Mutations in an antibody Fv designed against a 5-hydroxyisourate hydrolase-like protein

The surface covered by the binder consisted mainly of β-strands and adjoining loops, with a mixture of charged, polar and nonpolar side chains. It belonged to 5-hydroxyisourate hydrolase-like isoform X2 from Acipenseroidei. All structures and binding outcomes described here were computed, and none came from measurement.

Target sequence: MTLETMTQVHRSPLTTHVLNTARGAPAANLALSLYRLEGPPNLQEWRPLTCGVTNSDGRCPDLVSPETFTAGMYKMRFETGDYWNKLGETSFYPYVEIAFNIIDPSQKYHIPLLLSQFSYSTYRGS

Starting Fv: VH: EVQLVESGGGLVQPGGSLRLSCAASGFTFSEAEMSWVRQAPGKGPEWVANIGARSGRAHYVDSVKGRFTISRDNAKNSLYLQMNSLRAEDTAVYYCARDDTHKFAFDYWGQGTLVTVSS VL: DIQMTQSPSSLSASVGDRVTVTCRASEFIGNNLNWYQQKPGKAPKVLIYAAAMLLSGVPSRFSGSGSGTDFTLTISSLQPEDFATYYCQQWTPDGSTFGQGTKLEIK

Computed backbone of the complex, before any changes:
């Protein structure tokens, strides 16, 4: 890592953390993707922005950069069905999508996912 | 079953034009992003262009900007690529592909149509 | 543009061998990397997305690993039907980049 690139690598204003509450552990190796709603009012669609996989701590760093993070409606999609299937179990939820509004993109936003086979919850942190 | 069938390839001189078509079936075409991907003989694939499902917003690889136009007709379940000012380096098999915007991959491809640009 | 460099360019192996193919991105791409298989005369077919996630119907002998800039596709026990060219690919909303390919020949 050269000095000229250090300031951007770990500064994502949008973060997540996936916790497997049924096992009391981070949900590692869970695929996720991020979208922004774009287009005129009658032709809006979810533009895909990035994808990733949660690490051993259940996190996915570097989802967006501060330079490209703008106000708007976003959605995170979590591939929870695939996650549970790899663990030899079946999820009631084939996937989870969490939509949220960003009014001030200069702030930090934390959108976690707490999940079990039959339940999930989220909240807004920072 | 998802099917993508390309047509319109052929032999053309440099500077000429061709219009490729792709007929789609087996899925809700109007809800899917679509791409053209080409593969020159003996080379790896190269993404050429994509188009949004509803917005019609298009993106192009730099080498074709200003020369190629991607379009779609959702009523006809059809994707198009208008290719103008063709060059020898545009010679390739052109594939119609569906963008899986959940997995960020091309999940279905047609069999391709050959475009040969030669004098 | 991000460049994707695969290694080796070609490789010969026997049925039952463990085979490893690598892909290096010219800049950090996180987990945003796919692996495709292409048999002669056919279009490519995606096997793995997000570096390590197998598509439904893909045999479990295929696996992917890596993150950042260095990625690996592994076939744990090579089968005759695995003769093909393999490509890594980074997908972005503004475009995609494929590696140059690795041709796998079965002895």

Numbering is sequential along each chain and follows no antibody scheme. Binder residues carry the prefix VH or VL, and unprefixed residues belong to the target. In the starting model, VH Phe104 of CDR-H3 lay across Ser33, Tyr35, Pro48, Thr50 and Cys51. CDR-H2 met Glu45 and Arg47, CDR-L3 met Arg47 and Pro48, and CDR-L1 and CDR-L2 reached Gly52 and Val53, respectively. Each round mutated the best design so far, termed the incumbent.

Round 1 introduced tyrosine in place of VH Thr101, isoleucine in place of VL Ala50 and tryptophan in place of VL Pro93. The threonine had made a backbone hydrogen bond to Tyr35 and, like the proline, rested on Pro48, while the alanine had grazed Val53. The variant seemed, as modelled, to bind far less strongly than the incumbent and was discarded. The tyrosine added packing against Tyr35, the isoleucine covered Cys51 through Val53, and the tryptophan lay on Arg47 and Pro48. These added contacts did not explain the loss, although the extra bulk may have been hard to accommodate.

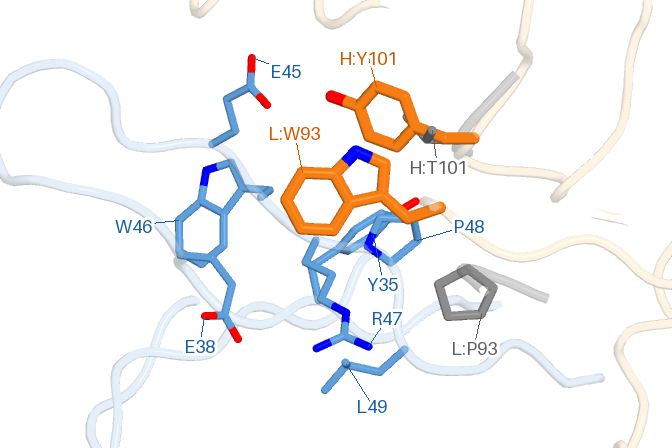
Tyrosine in place of VH Thr101 and tryptophan in place of VL Pro93 near Tyr35, Arg47 and Pro48, with old side chains gray, new ones orange and target residues blue. These views use one predicted model apiece and draw its polar contacts as dashes; the text goes by what most predictions agree on, which may be fewer bonds.

Round 2 put phenylalanine in place of VH Gly52, methionine in place of VH Phe104 and isoleucine in place of VL Asn31. The glycine had brushed Glu45, VH Phe104 had spanned its strand patch, and the asparagine had touched the target's Gly52. Predicted binding resembled that of the incumbent, which was retained. The methionine lost Ser33 and Tyr35, whereas the new phenylalanine lay against Glu45 and Arg47 and the isoleucine extended to Val53. Gains and losses may have cancelled.

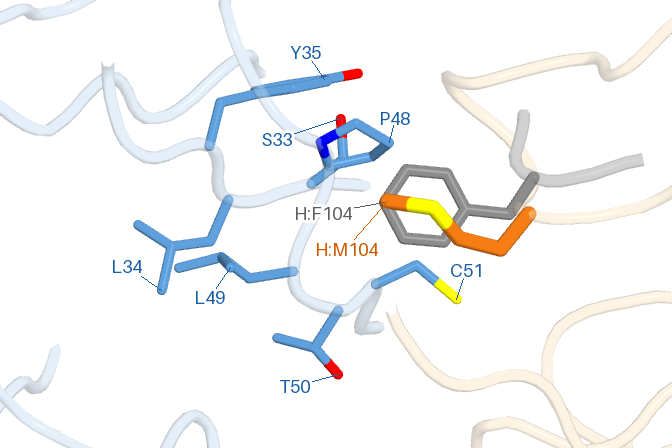
Methionine in place of VH Phe104, with Ser33, Tyr35, Pro48 and Cys51.

Round 3 tested asparagine in place of VH Asp100, which had no persistent target contact, and alanine in place of VL Pro93, which rested on Pro48. Here the pair raised predicted binding, and the variant became the incumbent. The asparagine remained out of contact and the alanine still met Pro48, so the contacts offered no explanation. Removing a negative charge or relaxing proline's backbone constraint could have helped, but the two were not separated.

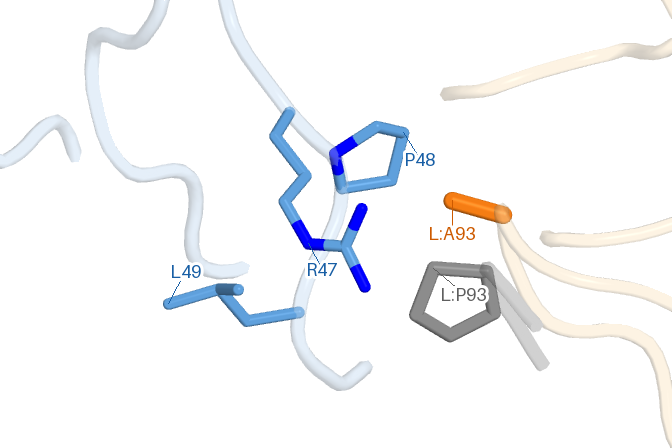
Alanine in place of VL Pro93, beside Arg47, Pro48 and Leu49.

Round 4 introduced methionine in place of VL Ala52, which had stood clear of the target, and arginine in place of VL Ala93, which had touched Pro48. With these mutations the Fv became a tighter binder in the prediction, and both were carried forward. The methionine reached Asn29 and Val53. The arginine kept the Pro48 contact and hydrogen-bonded to the Trp46 backbone, despite lying near the like-charged Arg47. Both long side chains plausibly reached surface that alanine could not, although their separate contributions were unknown.

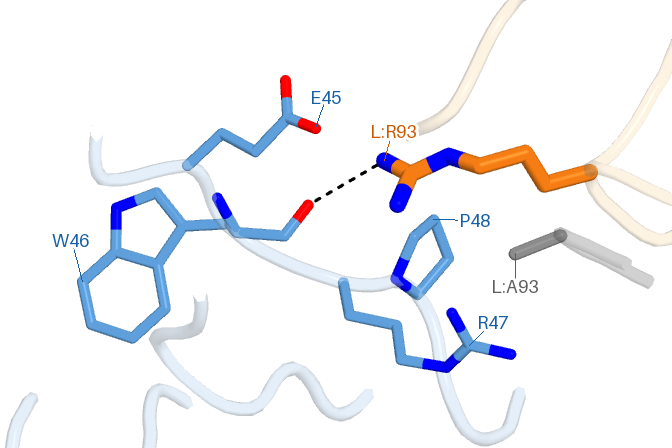
Arginine in place of VL Ala93, with Glu45, Trp46, Arg47 and Pro48.

Round 5 put alanine in place of VH Gly52, then without a lasting contact, and alanine in place of VL Arg93, which had engaged Trp46 and Pro48. For computed binding the pair was essentially inconsequential, and the incumbent stayed. VL Ala93 kept only Pro48, while VH Ala52 grazed Glu45, and VH Arg54 and VH Ser55 gained backbone hydrogen bonds to that glutamate. Either these gains offset the loss of the arginine, or the arginine had contributed little.

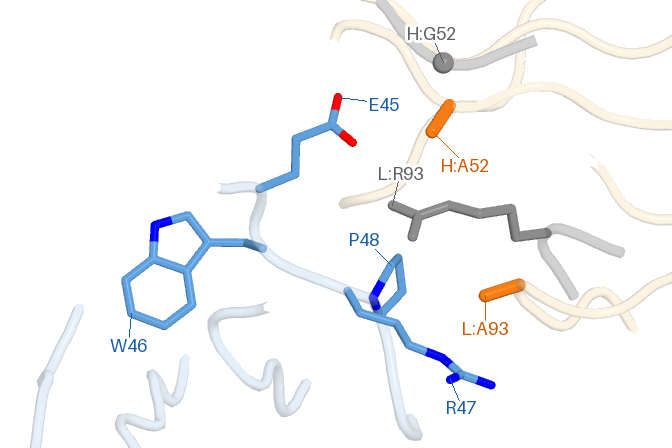
Alanine in place of both VL Arg93 and VH Gly52, near Glu45 through Pro48.

Round 6 tested methionine in place of VL Phe28 and phenylalanine in place of VL Asn31. The original phenylalanine had leaned on Asp62, and the asparagine had touched Gly52 and hydrogen-bonded to the Val53 backbone. The predicted effect on binding was about neutral, and neither mutation was kept. The methionine left the target, and the new ring covered Gly52 and Val53 without the hydrogen bond. That packing, with a new salt bridge from VH Lys103 to Asp82, may have compensated.

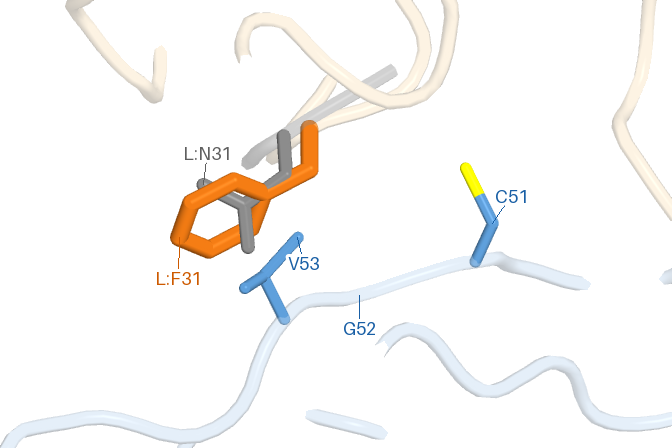
Phenylalanine in place of VL Asn31, with Cys51, Gly52 and Val53.

Round 7 combined glutamine in place of VL Asn31, valine in place of VL Leu55 and alanine in place of VL Arg93. The asparagine had engaged Gly52 and Val53, the arginine Trp46 and Pro48, and the leucine nothing consistently. In the model, this variant appeared to bind much less strongly than the incumbent and was dropped. The glutamine preserved the asparagine's contacts, but the alanine met Arg47 instead of Trp46 and Pro48, and VH Arg57 lost its salt bridge to Glu45. Since the same alanine had been tolerated in round 5, its effect may have depended on context, or the valine may have acted indirectly.

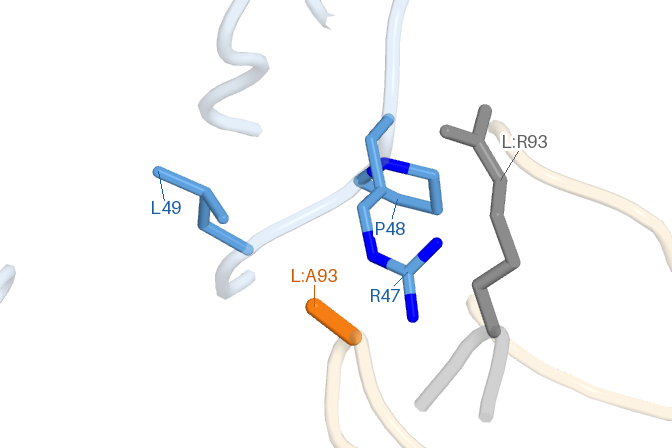
Alanine in place of VL Arg93 near Arg47, Pro48 and Leu49, with the old binder laid onto the new pose.

Round 8 introduced tyrosine in place of VH Phe104, leucine in place of VL Asn31 and glutamate in place of VL Met52. The phenylalanine had covered Ser33, Tyr35 and Pro48 through Cys51, the asparagine Gly52 and Val53, and the methionine Asn29 and Val53. Predicted binding trailed far behind that of the incumbent, which remained. The complex could not be modelled reliably, so no new contacts could be assigned. Burying a hydroxyl or a charge where a nonpolar group had sat may have been costly.

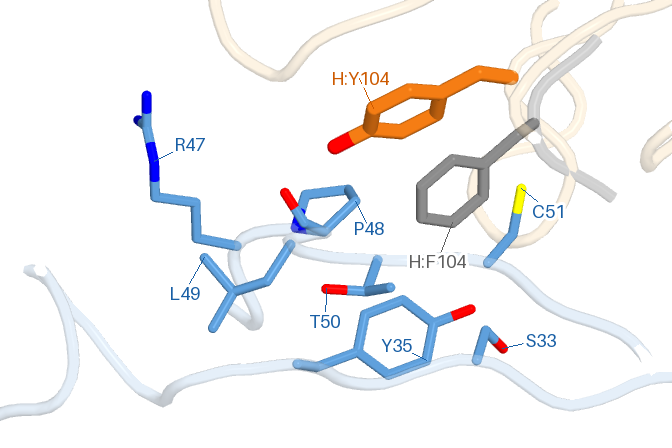
Tyrosine in place of VH Phe104 near Ser33, Tyr35 and Pro48, with the variant laid onto the earlier design's pose.

Round 9 put leucine in place of VH Phe104, on the same strand patch, and serine in place of VL Asp94, the salt-bridge partner of Arg47. Here the mutations lowered expected binding and were not retained. The leucine held Pro48, Thr50 and Cys51 but lost Ser33, Tyr35 and Leu49. The serine made no stable contact, and the neighbouring VL Arg93 released Trp46 and Pro48. Reduced coverage by the smaller side chain and loss of the charge pair could each have contributed.

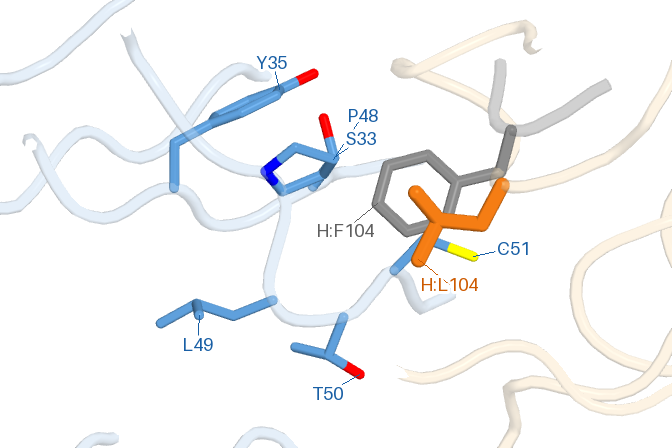
Leucine in place of VH Phe104, with Ser33, Tyr35 and Pro48 through Cys51.

Round 10 tested leucine in place of VL Asn31 and glutamine in place of VL Arg93, residues that had hydrogen-bonded to the backbones of Val53 and Trp46, respectively. Once these were introduced, the Fv became a weaker predicted binder, and the incumbent stood. The leucine lay on Gly52 and Val53, the glutamine moved to Leu49, and both hydrogen bonds disappeared. VH Thr101 also lost Pro48, and VH Phe104 lost Leu49 and Thr50, suggesting that the disturbance had spread to CDR-H3.

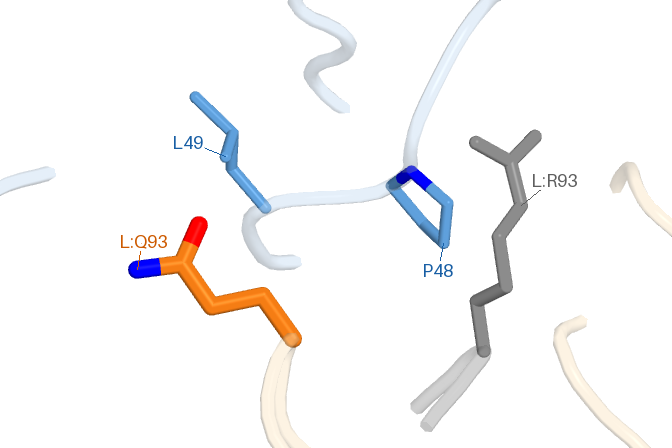
Glutamine in place of VL Arg93 near Pro48 and Leu49, with the old binder laid onto the new pose.

Round 11 introduced histidine in place of VL Tyr49, a framework residue resting on Ala31, and asparagine in place of VL Arg93, which had engaged Trp46 and Pro48. For modelled binding the pair was very harmful, and it was rejected. The histidine lost Ala31, while the asparagine lay against Arg47 and Leu49, with a backbone hydrogen bond to the former. CDR-H2 gained backbone hydrogen bonds to Glu45 but lost the salt bridge from VH Arg57. The new interactions apparently did not repay those surrendered.

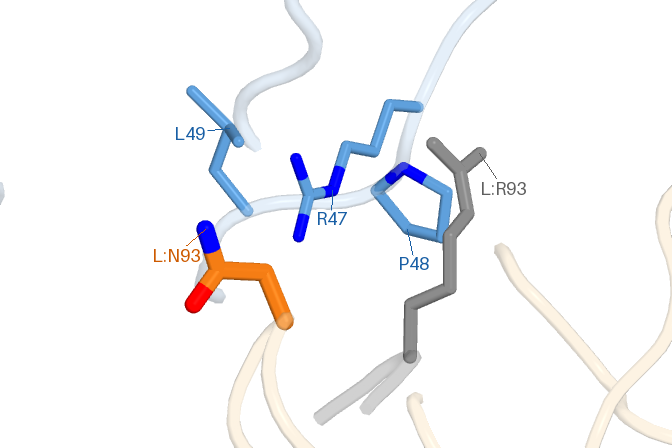
Asparagine in place of VL Arg93 near Arg47, Pro48 and Leu49, with the old binder laid onto the new pose.

Round 12 put tyrosine in place of VL Phe28, which had touched Asp62, and methionine in place of VL Arg93, the partner of Trp46 and Pro48. The computed effect on binding was strongly negative, leaving the incumbent unchanged. The tyrosine kept its packing and added a hydrogen bond to Asp62, while the methionine settled on Arg47 and Leu49. A methionine side chain cannot donate a hydrogen bond as arginine can, and its departure from Trp46 and Pro48 was a plausible cause, though a cost from the tyrosine was not excluded.

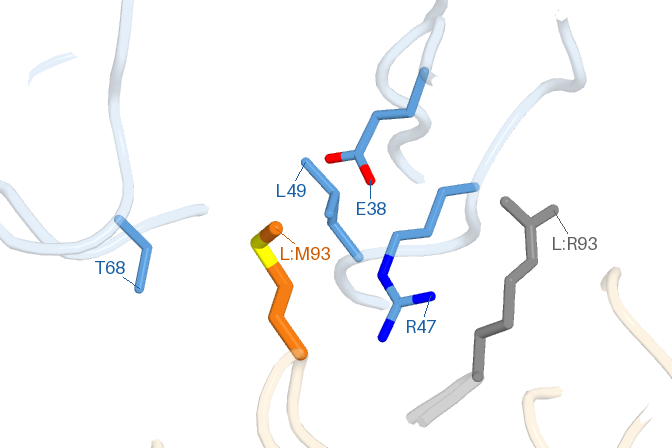
Methionine in place of VL Arg93 near Glu38, Arg47 and Leu49, with the old binder laid onto the new pose.

Round 13 tested aspartate in place of VL Asn31, which had engaged Gly52 and the Val53 backbone, and tryptophan in place of VL Asp94, which had paired with Arg47. The prediction suggested that the variant bound far less strongly than the incumbent, and it was set aside. No dependable binding geometry emerged. The tryptophan necessarily removed the salt bridge, and a charged aspartate may have suited the strand backbone less well than an amide, but neither effect was isolated.

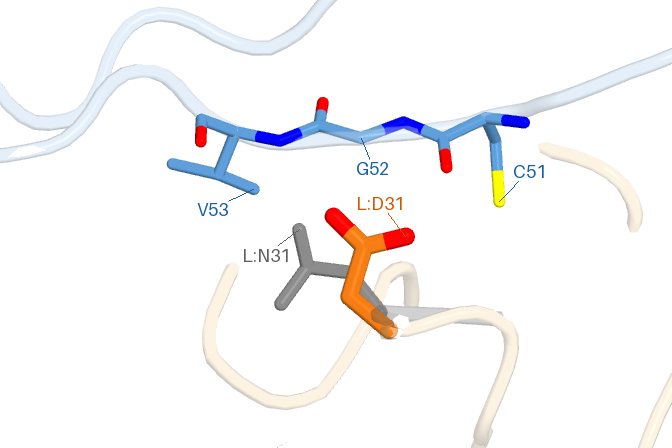
Aspartate in place of VL Asn31 near Cys51, Gly52 and Val53, with the variant laid onto the earlier design's pose.

Round 14 combined threonine in place of VH Ser55, glutamine in place of VL Asn31 and arginine in place of VL Asn32. The serine had touched Leu43 and hydrogen-bonded to Glu45, VL Asn31 had engaged Gly52 and Val53, and VL Asn32 had rested on Cys51. Predicted binding surpassed that of the incumbent, and all three mutations were adopted. Each new residue kept its predecessor's contacts, and the threonine added packing against Glu45. Its extra methyl group may have improved the fit without sacrificing a hydrogen bond, although the gain could be credited only to the set.

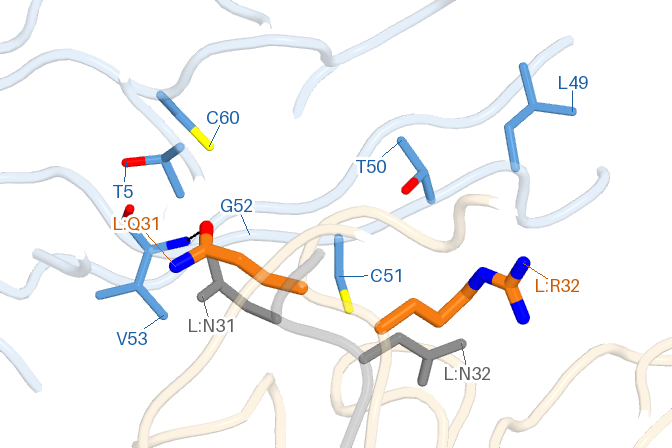
Glutamine in place of VL Asn31 and arginine in place of VL Asn32, with Thr50 through Val53 and Cys60.

Round 15 introduced tyrosine in place of both VL Ala50, which had lightly touched Cys51 and Val53, and VL Met52, which had rested on Val53. Here the mutations sharply lowered predicted binding and were discarded. VL Tyr50 covered Cys51 through Val53, and VL Tyr52 kept Val53 and hydrogen-bonded to Asn29. However, the Fv shifted on the target, VL Phe28 lost Asp62, and VL Gln31 lost Gly52 and Val53. The rings probably made room for themselves at the expense of CDR-L1.

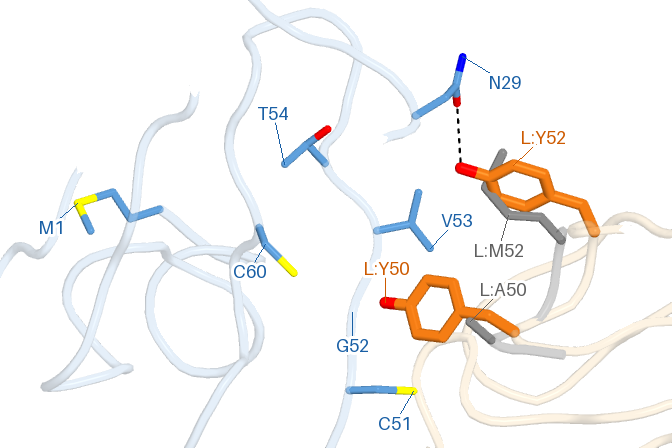
Tyrosine in place of both VL Ala50 and VL Met52, with Asn29, Cys51, Gly52 and Val53.

The best design overall was that of round 14, which had a confidently modelled interface and was predicted to bind far better than the starting Fv. It carried VH Thr55, VH Asn100, VL Gln31, VL Arg32, VL Met52 and VL Arg93.

Final Fv: VH: EVQLVESGGGLVQPGGSLRLSCAASGFTFSEAEMSWVRQAPGKGPEWVANIGARTGRAHYVDSVKGRFTISRDNAKNSLYLQMNSLRAEDTAVYYCARDNTHKFAFDYWGQGTLVTVSS VL: DIQMTQSPSSLSASVGDRVTVTCRASEFIGQRLNWYQQKPGKAPKVLIYAAMMLLSGVPSRFSGSGSGTDFTLTISSLQPEDFATYYCQQWTRDGSTFGQGTKLEIK

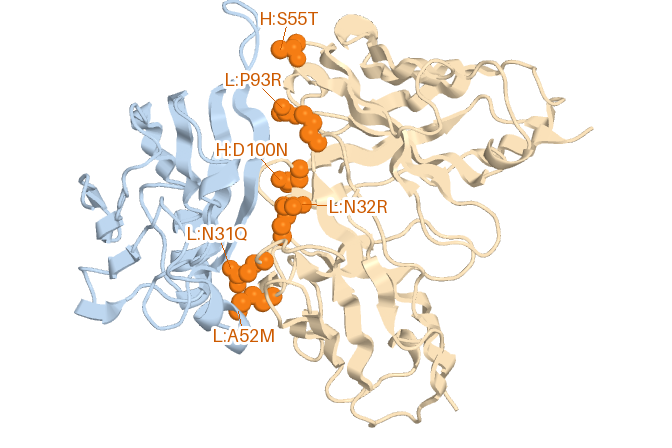
The whole final complex, with the target pale blue, the binder pale orange and side chains that differ from the start as orange spheres.

Taken together, the predictions favored a nonpolar centre with polar contacts around it. Phenylalanine at VH 104 covered Ser33, Tyr35 and Pro48 through Cys51 more fully than methionine or leucine, although methionine was tolerated in one combination. VH Thr101 and VL Trp91 also enclosed Pro48. Beside this centre, the favored design matched the target's charges, with VL Asp94 paired to Arg47, and VH Arg57 and VL Arg93 to Glu45, which also accepted a hydrogen bond from VH Thr55. VL Arg93 additionally reached the Trp46 backbone, and the only variant that replaced it without a predicted loss had an alanine that stayed on Pro48. Around Val53, the predictions favored methionines at VL 52 and VL 53 and a neutral amide at VL 31, where nonpolar residues were sometimes tolerated.

The changes to avoid, each seen only in combination with others, were bulky residues at VL 50, replacement of VL Asp94 or VL Tyr49, acidic residues at VL 31 or VL 52, and substitutions that drew VL 93 away from Pro48. Added contacts alone were a poor guide, and predicted binding improved when the established interface was largely preserved.